User: The target is a bacterial carrier domain-containing protein: MDSALFLENIHEALNNQVDELTLETAFQELEKWDSLASVSTVAMIYAEYDVQVSGDELLSCKTLGELKNKIVQKQQMLS
The starting binder is a nanobody, numbered sequentially along its chain: QVQLQESGGGLVQPGGSLRLSCAASGSIDSISFMGWYRQVPGKERELVATIFTEDLTIFADSARGRFTISRGNAKNTVYLQMNNLKPEDTAVYYCWSMAVRHYGSPTWGQGTQVTVSS

In silico complex, binder last:
Amino acid sequence: MDSALFLENIHEALNNQVDELTLETAFQELEKWDSLASVSTVAMIYAEYDVQVSGDELLSCKTLGELKNKIVQKQQMLS
Amino acid sequence: QVQLQESGGGLVQPGGSLRLSCAASGSIDSISFMGWYRQVPGKERELVATIFTEDLTIFADSARGRFTISRGNAKNTVYLQMNNLKPEDTAVYYCWSMAVRHYGSPTWGQGTQVTVSS
Repeated sequence: MDSALFLENIHEALNNQVDELTLETAFQELEKWDSLASVSTVAMIYAEYDVQVSGDELLSCKTLGELKNKIVQKQQMLS
Repeated sequence: QVQLQESGGGLVQPGGSLRLSCAASGSIDSISFMGWYRQVPGKERELVATIFTEDLTIFADSARGRFTISRGNAKNTVYLQMNNLKPEDTAVYYCWSMAVRHYGSPTWGQGTQVTVSS
């Protein structure tokens, strides 16, 4: 998975209302992060990566890097 | 453009039940999230429940175990079954929808009042 594209997709899921994102970003601590951000991110993951990440699985990830790894793990389980 | 129409709100005594319905019409994307938020006057709108499939639902802690969410066979209707209602559940309940391919862009209904009072 391309990290730069992943970060752009996260930006889009948050309506580009955040400034700078990295794989080290603690995304649930962002000022703009709320329940809509959570659902939009789950929707983005399905749209762009064709896997389903539950709300609980999303909450288990501290950083965007951890979320990226979770998505890759789920893609491998479907193969 | 999607239009959402809520129904089923009303007045109920504590311990009672209500079933909310939301019908989507217009340009409905077949792959979408649907669900419910609620708002108590003077507070921010908060998640109640959302559903993509029966295997992918998201509930607020306050709703978990008391409320269930389901989707009609045509995927353009969502239902919220609310059991063991408490005065704290009094709020305006809003249906919402978000197409997967248009993530970040939710659509909101007009809201339906739920009042739990003895």
Where do they meet?

Reply: The site centres on a target helix bearing Leu36, Val39, Val42, Ala43, Met44 and Tyr46, with polar Glu12, Asn15, Glu48 and Gln52 around it. All structures and outcomes here are computed estimates, not measurements. Each trial is compared with the baseline, the best design so far.

User: What does the first trial, F33L/V100S/G104D, do?

Reply: Binder Phe33 rests on target Val39, Val42 and Ala43, Val100 on Tyr46 and Ala47, and Gly104's backbone hydrogen-bonds to Asn15 and Ser40. The variant is inferior by the score, with no reliable pose. Smaller side chains may leave the helix less covered, or aspartate may crowd the backbone contact.

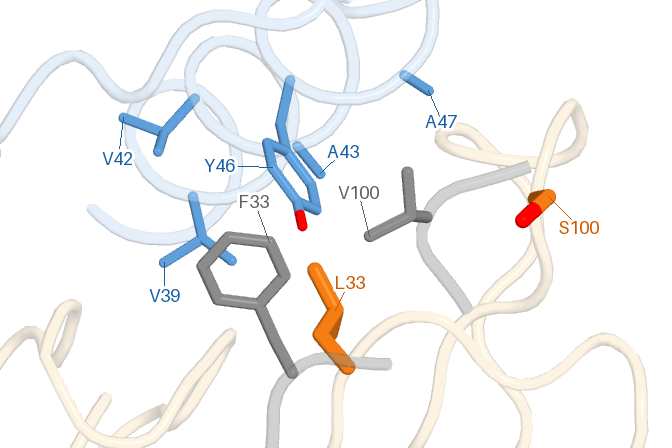
F33L and V100S near target Val39, Ala43 and Tyr46, with old side chains gray, new ones orange and target residues blue. These views use one predicted model apiece and draw its polar contacts as dashes; a bond that most other predictions lack is treated as absent in the text.

User: What about S32L/I58M?

Reply: Binder Ser32 has no stable contact, and Ile58 only brushes target Val39 and Gly55. Predicted affinity increases, making this the baseline. Met58 packs against Val39 and Val42, Leu32 grazes Ala47, and Phe33 shifts toward Tyr46. Methionine's flexible reach probably suits the two valines, though either replacement could contribute.

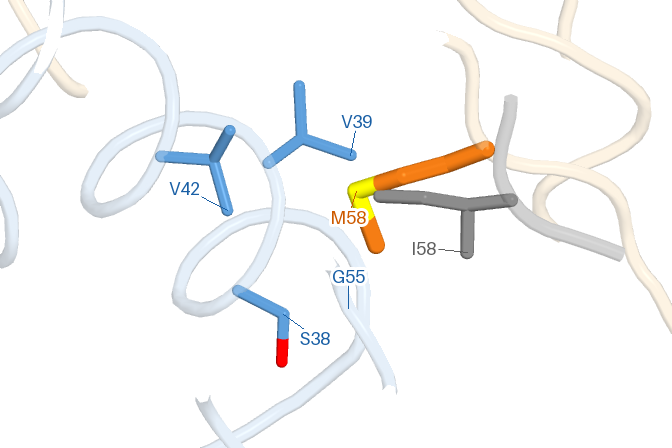
I58M beside target Ser38, Val39, Val42 and Gly55.

User: And T50E/G104H?

Reply: Binder Thr50 lies against target Val39, while Gly104's backbone bonds to Ser40. The pair is expected to be a much weaker binder, and its placement is uncertain. A charge against valine could be costly, as could a ring in glycine's place.

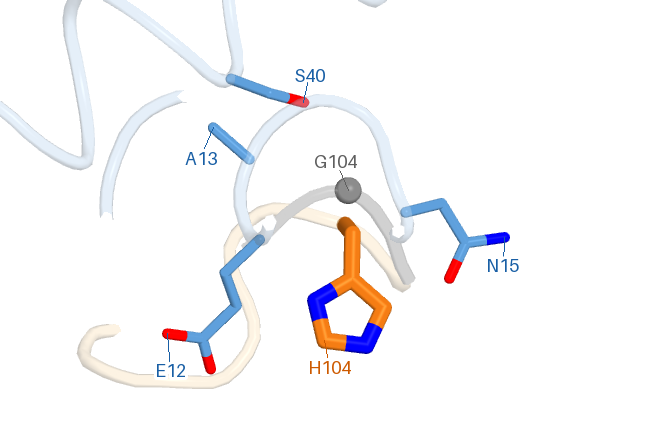
G104H near target Glu12, Ala13, Asn15 and Ser40.

User: How does D55E/A99R/R101G fare?

Reply: Binder Asp55 skims target Gln52, Arg101 skims Glu12, and Ala99 has no lasting partner. Predicted binding is about the same, so the baseline stays. The new residues are equally detached, suggesting these positions contribute little.

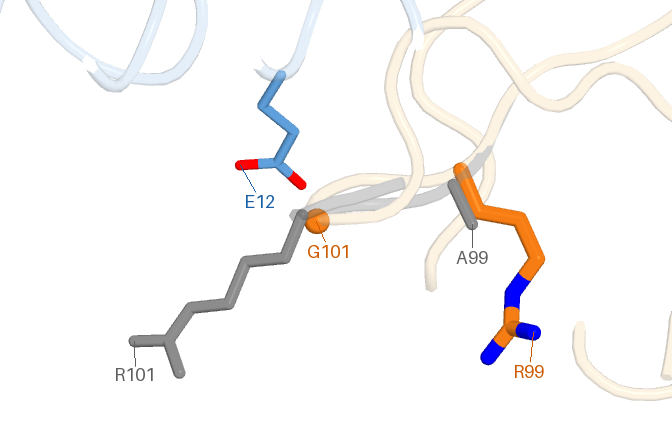
R101G and A99R with target Glu12.

User: What happens with L56N/P106V?

Reply: Binder Leu56 packs on target Val42, Gln52 and Ser54, and Pro106 on Leu36. These replacements are predicted to diminish binding. Both new residues make only glancing contact, and Met58 loses Val39 and Val42. Polar asparagine is probably a poor cover for this hydrophobic patch, though losing proline may also matter.

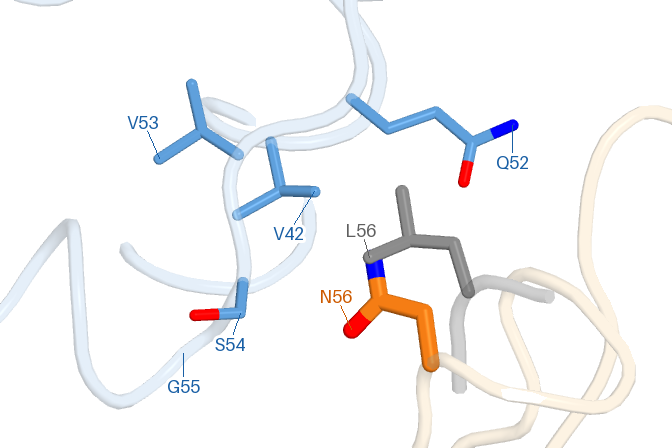
L56N beside target Val42, Gln52 and Ser54.

User: And F52V/W96M?

Reply: Binder Phe52 covers target Val39, Val42 and Ala43, and Trp96 meets Val39. The variant is superior by the score and becomes the baseline. Val52 packs on Ala43 and Tyr46, Met96 brushes Leu36, Phe33 moves onto Val39 and Ser40, and Leu32 gains Ala43. Removing two bulky rings may let their neighbours settle against the helix.

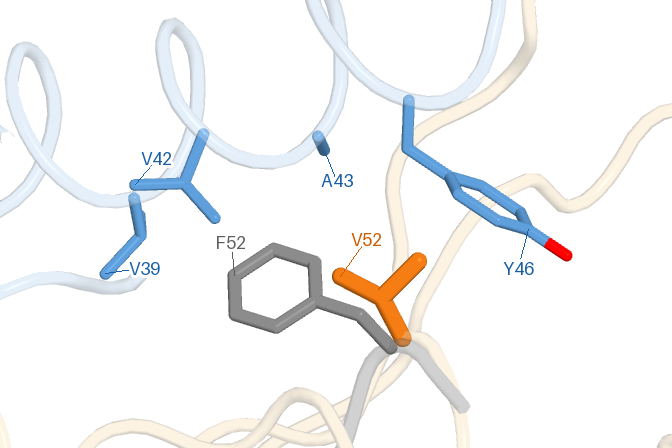
F52V with target Val39, Val42, Ala43 and Tyr46.

User: What comes of V52T/Y103D/S105L?

Reply: Binder Val52 touches target Ala43 and Tyr46, and Ser105 hydrogen-bonds to Asn15. Tyr103 lies against Glu12, Ala13, Met44 and Glu48, hydrogen-bonding to the last. Predicted affinity decreases sharply, and no dependable pose emerges. Aspartate between two target glutamates is a likely liability, although the replacements are not separated.

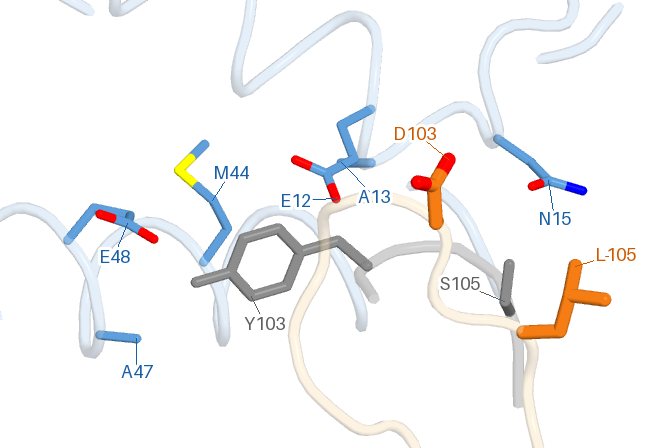
Y103D and S105L laid onto the baseline's pose, near target Glu12, Asn15 and Glu48.

User: What about A99R/R101G/S105N?

Reply: Binder Ala99 has no steady partner, Arg101 grazes target Glu12 and Glu48, and Ser105 bonds to Asn15. The score is essentially level, and the baseline stands. Arg99 and Asn105 find no stable contact, while Gly101 skims Glu12. The bond to Asn15 therefore looks dispensable.

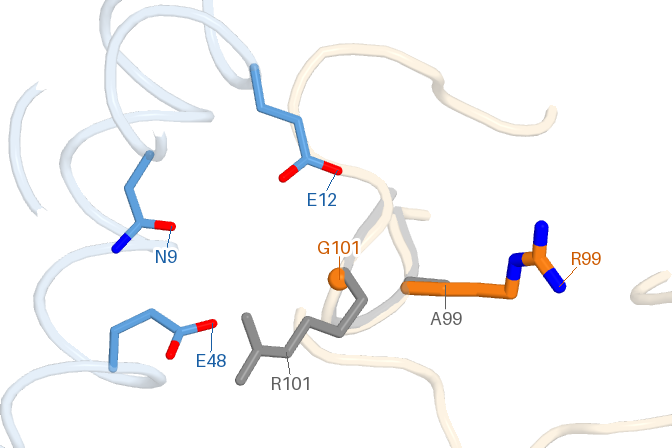
R101G and A99R near target Asn9, Glu12 and Glu48.

User: And D55E/M98G/R101G?

Reply: Binder Met98 packs on target Ser40, while Asp55 brushes Gln52 and Arg101 the two glutamates. This combination is predicted to boost binding and is carried forward. Gly98 makes no steady contact, but Thr53 now hydrogen-bonds to Gln52, and Tyr103 gains Ala47 and a backbone bond to Ser40. Glycine at 98 may let CDR3 reseat. The other two replacements appear in earlier neutral trials, which points to M98G without isolating it.

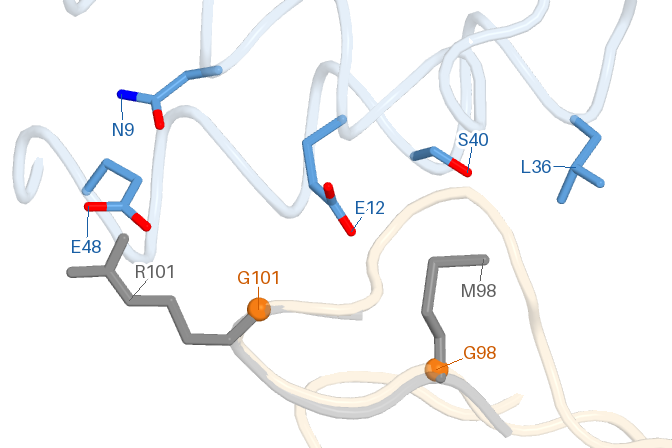
R101G and M98G near target Glu12, Leu36, Ser40 and Glu48.

User: How does V52T/Y103A/P106L compare?

Reply: Binder Val52 sits on target Ala43 and Tyr46, Tyr103 reaches from Glu12 to Met44 and Glu48, and Pro106 rests on Leu36. The variant is far inferior by the score and cannot be placed with confidence. Alanine cannot fill tyrosine's space, a plausible cause alongside the other two changes.

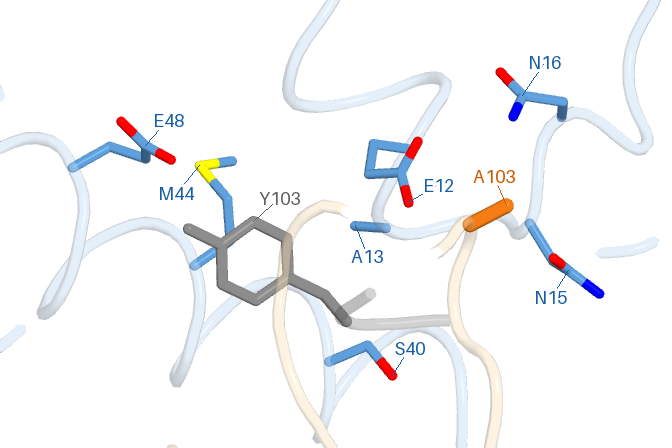
Y103A laid onto the baseline's pose, near target Glu12, Met44 and Glu48.

User: What does T53S/G104D do?

Reply: Binder Thr53 packs on target Tyr46 and bonds to Gln52, while Gly104 shares a backbone hydrogen bond with Glu12. Predicted affinity decreases greatly. Ser53 merely grazes its partners, Asp104 lies against Leu14, Asn15 and Leu36, and Tyr103 loses Glu12. Threonine's methyl may help position its hydroxyl, and a side chain at 104 may displace the loop.

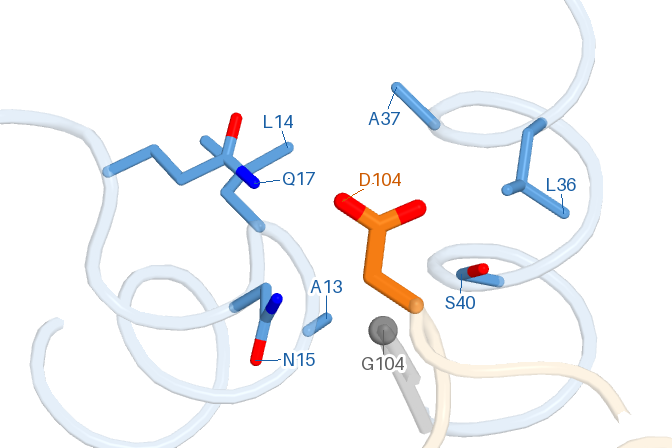
G104D among target Leu14, Asn15 and Leu36.

User: And M58Y/Y103M?

Reply: Binder Met58 contacts target Ser38, Val39, Val42 and Gly55, and Tyr103 spans Glu12, Ala13, Met44, Ala47 and Glu48. A much weaker binder is expected. Tyr58 keeps only Val39 and Gly55. Met103 packs on Ala43 and Met44 but misses both glutamates, and Gly104's bond to Glu12 disappears. Hydrophobic bulk alone seems not to replace tyrosine, though the rigid ring at 58 may also fit poorly.

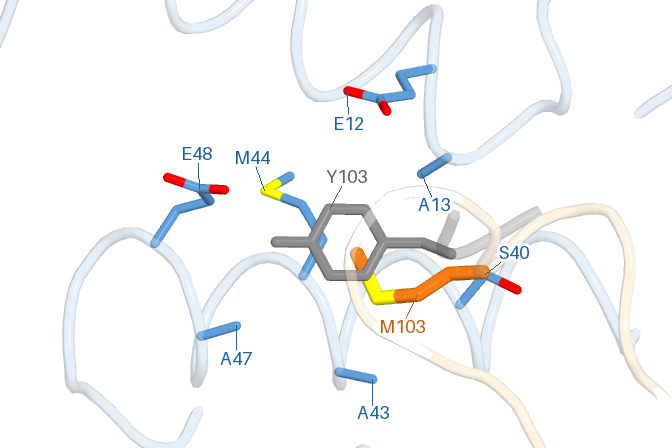
Y103M with target Glu12, Ala43, Met44 and Glu48.

User: What about F33I/T53S/H102Y?

Reply: Binder Phe33 covers target Val39 and Ala43, Thr53 engages Tyr46 and Gln52, and His102 skims Glu12. This set is predicted to diminish binding substantially. Ile33 keeps both partners and Tyr102 has no steady one, while Ser53 loses the Tyr46 packing and Gln52 bond. That echoes the earlier T53S trial, making it the likeliest cause.

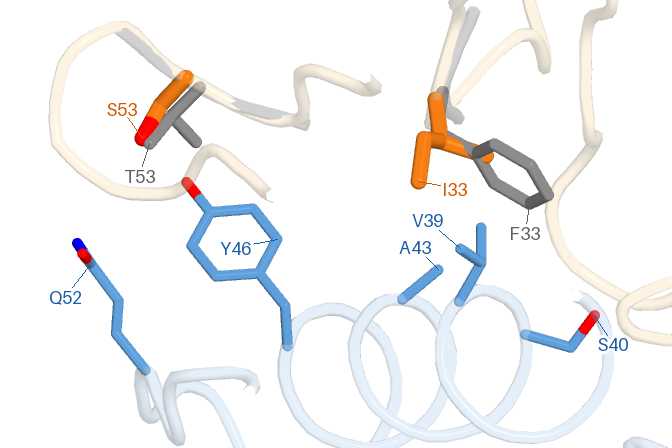
F33I and T53S near target Val39, Ala43, Tyr46 and Gln52.

User: How does V52F/T53Y turn out?

Reply: Binder Val52 and Thr53 both touch target Tyr46, with Val52 also on Ala43 and Thr53 bonded to Gln52. It is markedly inferior by the score. Phe52 returns to Val39, Val42 and Ala43, Tyr53 keeps Tyr46 without the Gln52 bond, and Leu56 loses Val42 and Tyr46. Two adjacent rings probably disturb CDR2's fit.

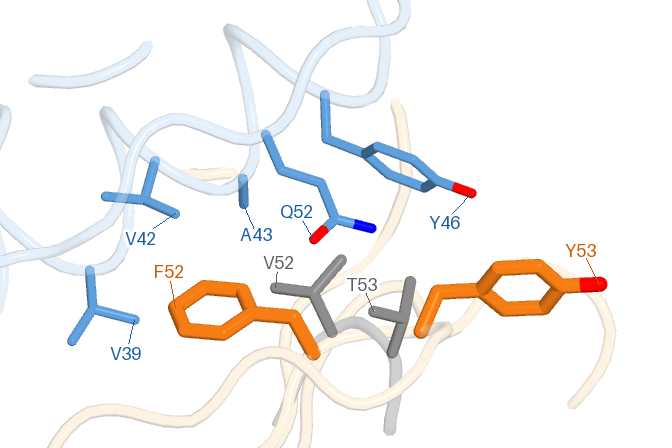
V52F and T53Y beside target Val39, Val42, Tyr46 and Gln52.

User: And L56V/Y103L?

Reply: Binder Leu56 packs on target Val42, Tyr46 and Gln52, while Tyr103 bridges Glu12 and Glu48 across Met44. Predicted affinity decreases steeply. Val56 no longer reaches Tyr46. Leu103, like methionine, settles on Ala43 and Met44 and leaves both glutamates, and Gly104 again loses its bond. Both side chains appear too short.

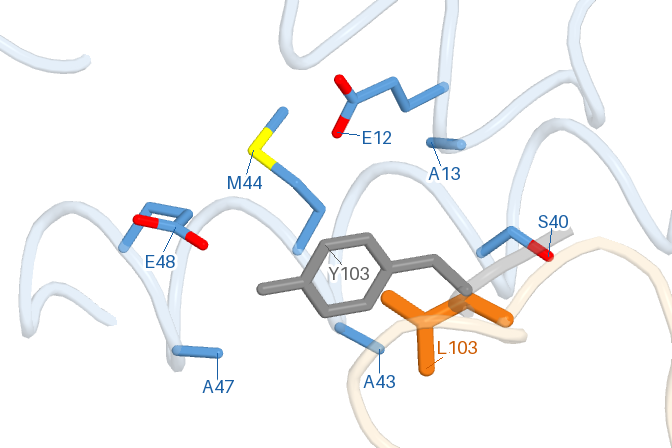
Y103L near target Glu12, Ala43, Met44 and Glu48.

User: What happens with L32Y/G101R/Y103K?

Reply: Binder Leu32 rests on target Ala43 and Ala47, Gly101 brushes Glu12, and Tyr103 packs by Met44 and bonds to Glu48. This is expected to be a far weaker binder. Tyr32 keeps only Ala47, and Arg101 forms a salt bridge with Glu48, but Lys103 just grazes Asn15. Charge pairing apparently cannot make up for the lost packing.

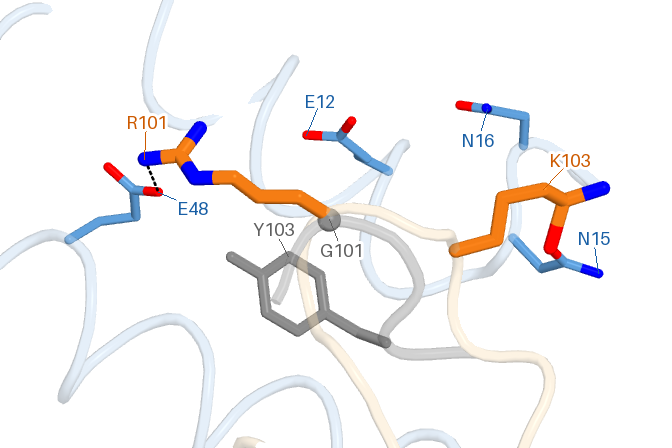
Y103K and G101R near target Glu12, Asn15 and Glu48, with the old binder laid onto the new pose.

User: Which design is best overall?

Reply: The one carrying S32L/F52V/D55E/I58M/W96M/M98G/R101G is far superior to the start by the score, with a confidently predicted interface: QVQLQESGGGLVQPGGSLRLSCAASGSIDSILFMGWYRQVPGKERELVATIVTEELTMFADSARGRFTISRGNAKNTVYLQMNNLKPEDTAVYYCMSGAVGHYGSPTWGQGTQVTVSS

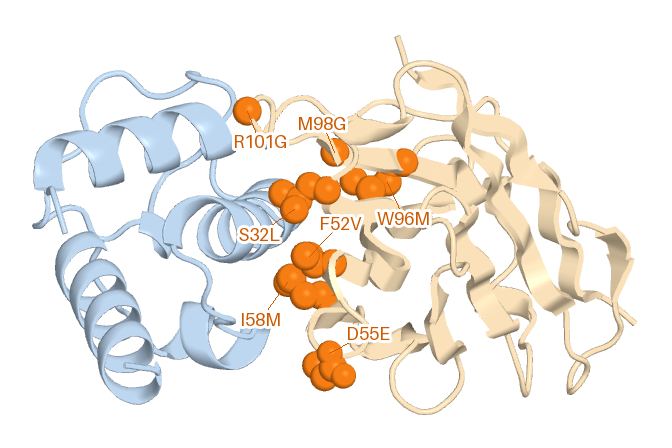
The final complex, with the target pale blue, the binder pale orange and side chains that differ from the start as orange spheres.

User: So what does this target want from a binder?

Reply: The predictions favor close hydrophobic cover of target Val39, Val42, Ala43 and Tyr46, supplied by binder Leu32, Phe33, Val52, Leu56 and Met58, with Pro106 on target Leu36. Framework Leu47 adds packing on target Val39, and Tyr37 hydrogen-bonds to Ser35 and Leu36.

They also favor residues that both pack and hydrogen-bond: binder Tyr103 between target Glu12, Met44 and Glu48, and binder Thr53 at target Tyr46 and Gln52. Glycine suits binder position 104, whose backbone meets the target, and less bulk at 52, 96 and 98 seems helpful, while 55, 99 and 101 look tolerant.

The changes to avoid appear to be replacing Tyr103, Thr53 or Gly104, shortening Leu56, and putting charge against target Val39. Every trial combines replacements, so these preferences remain inferences.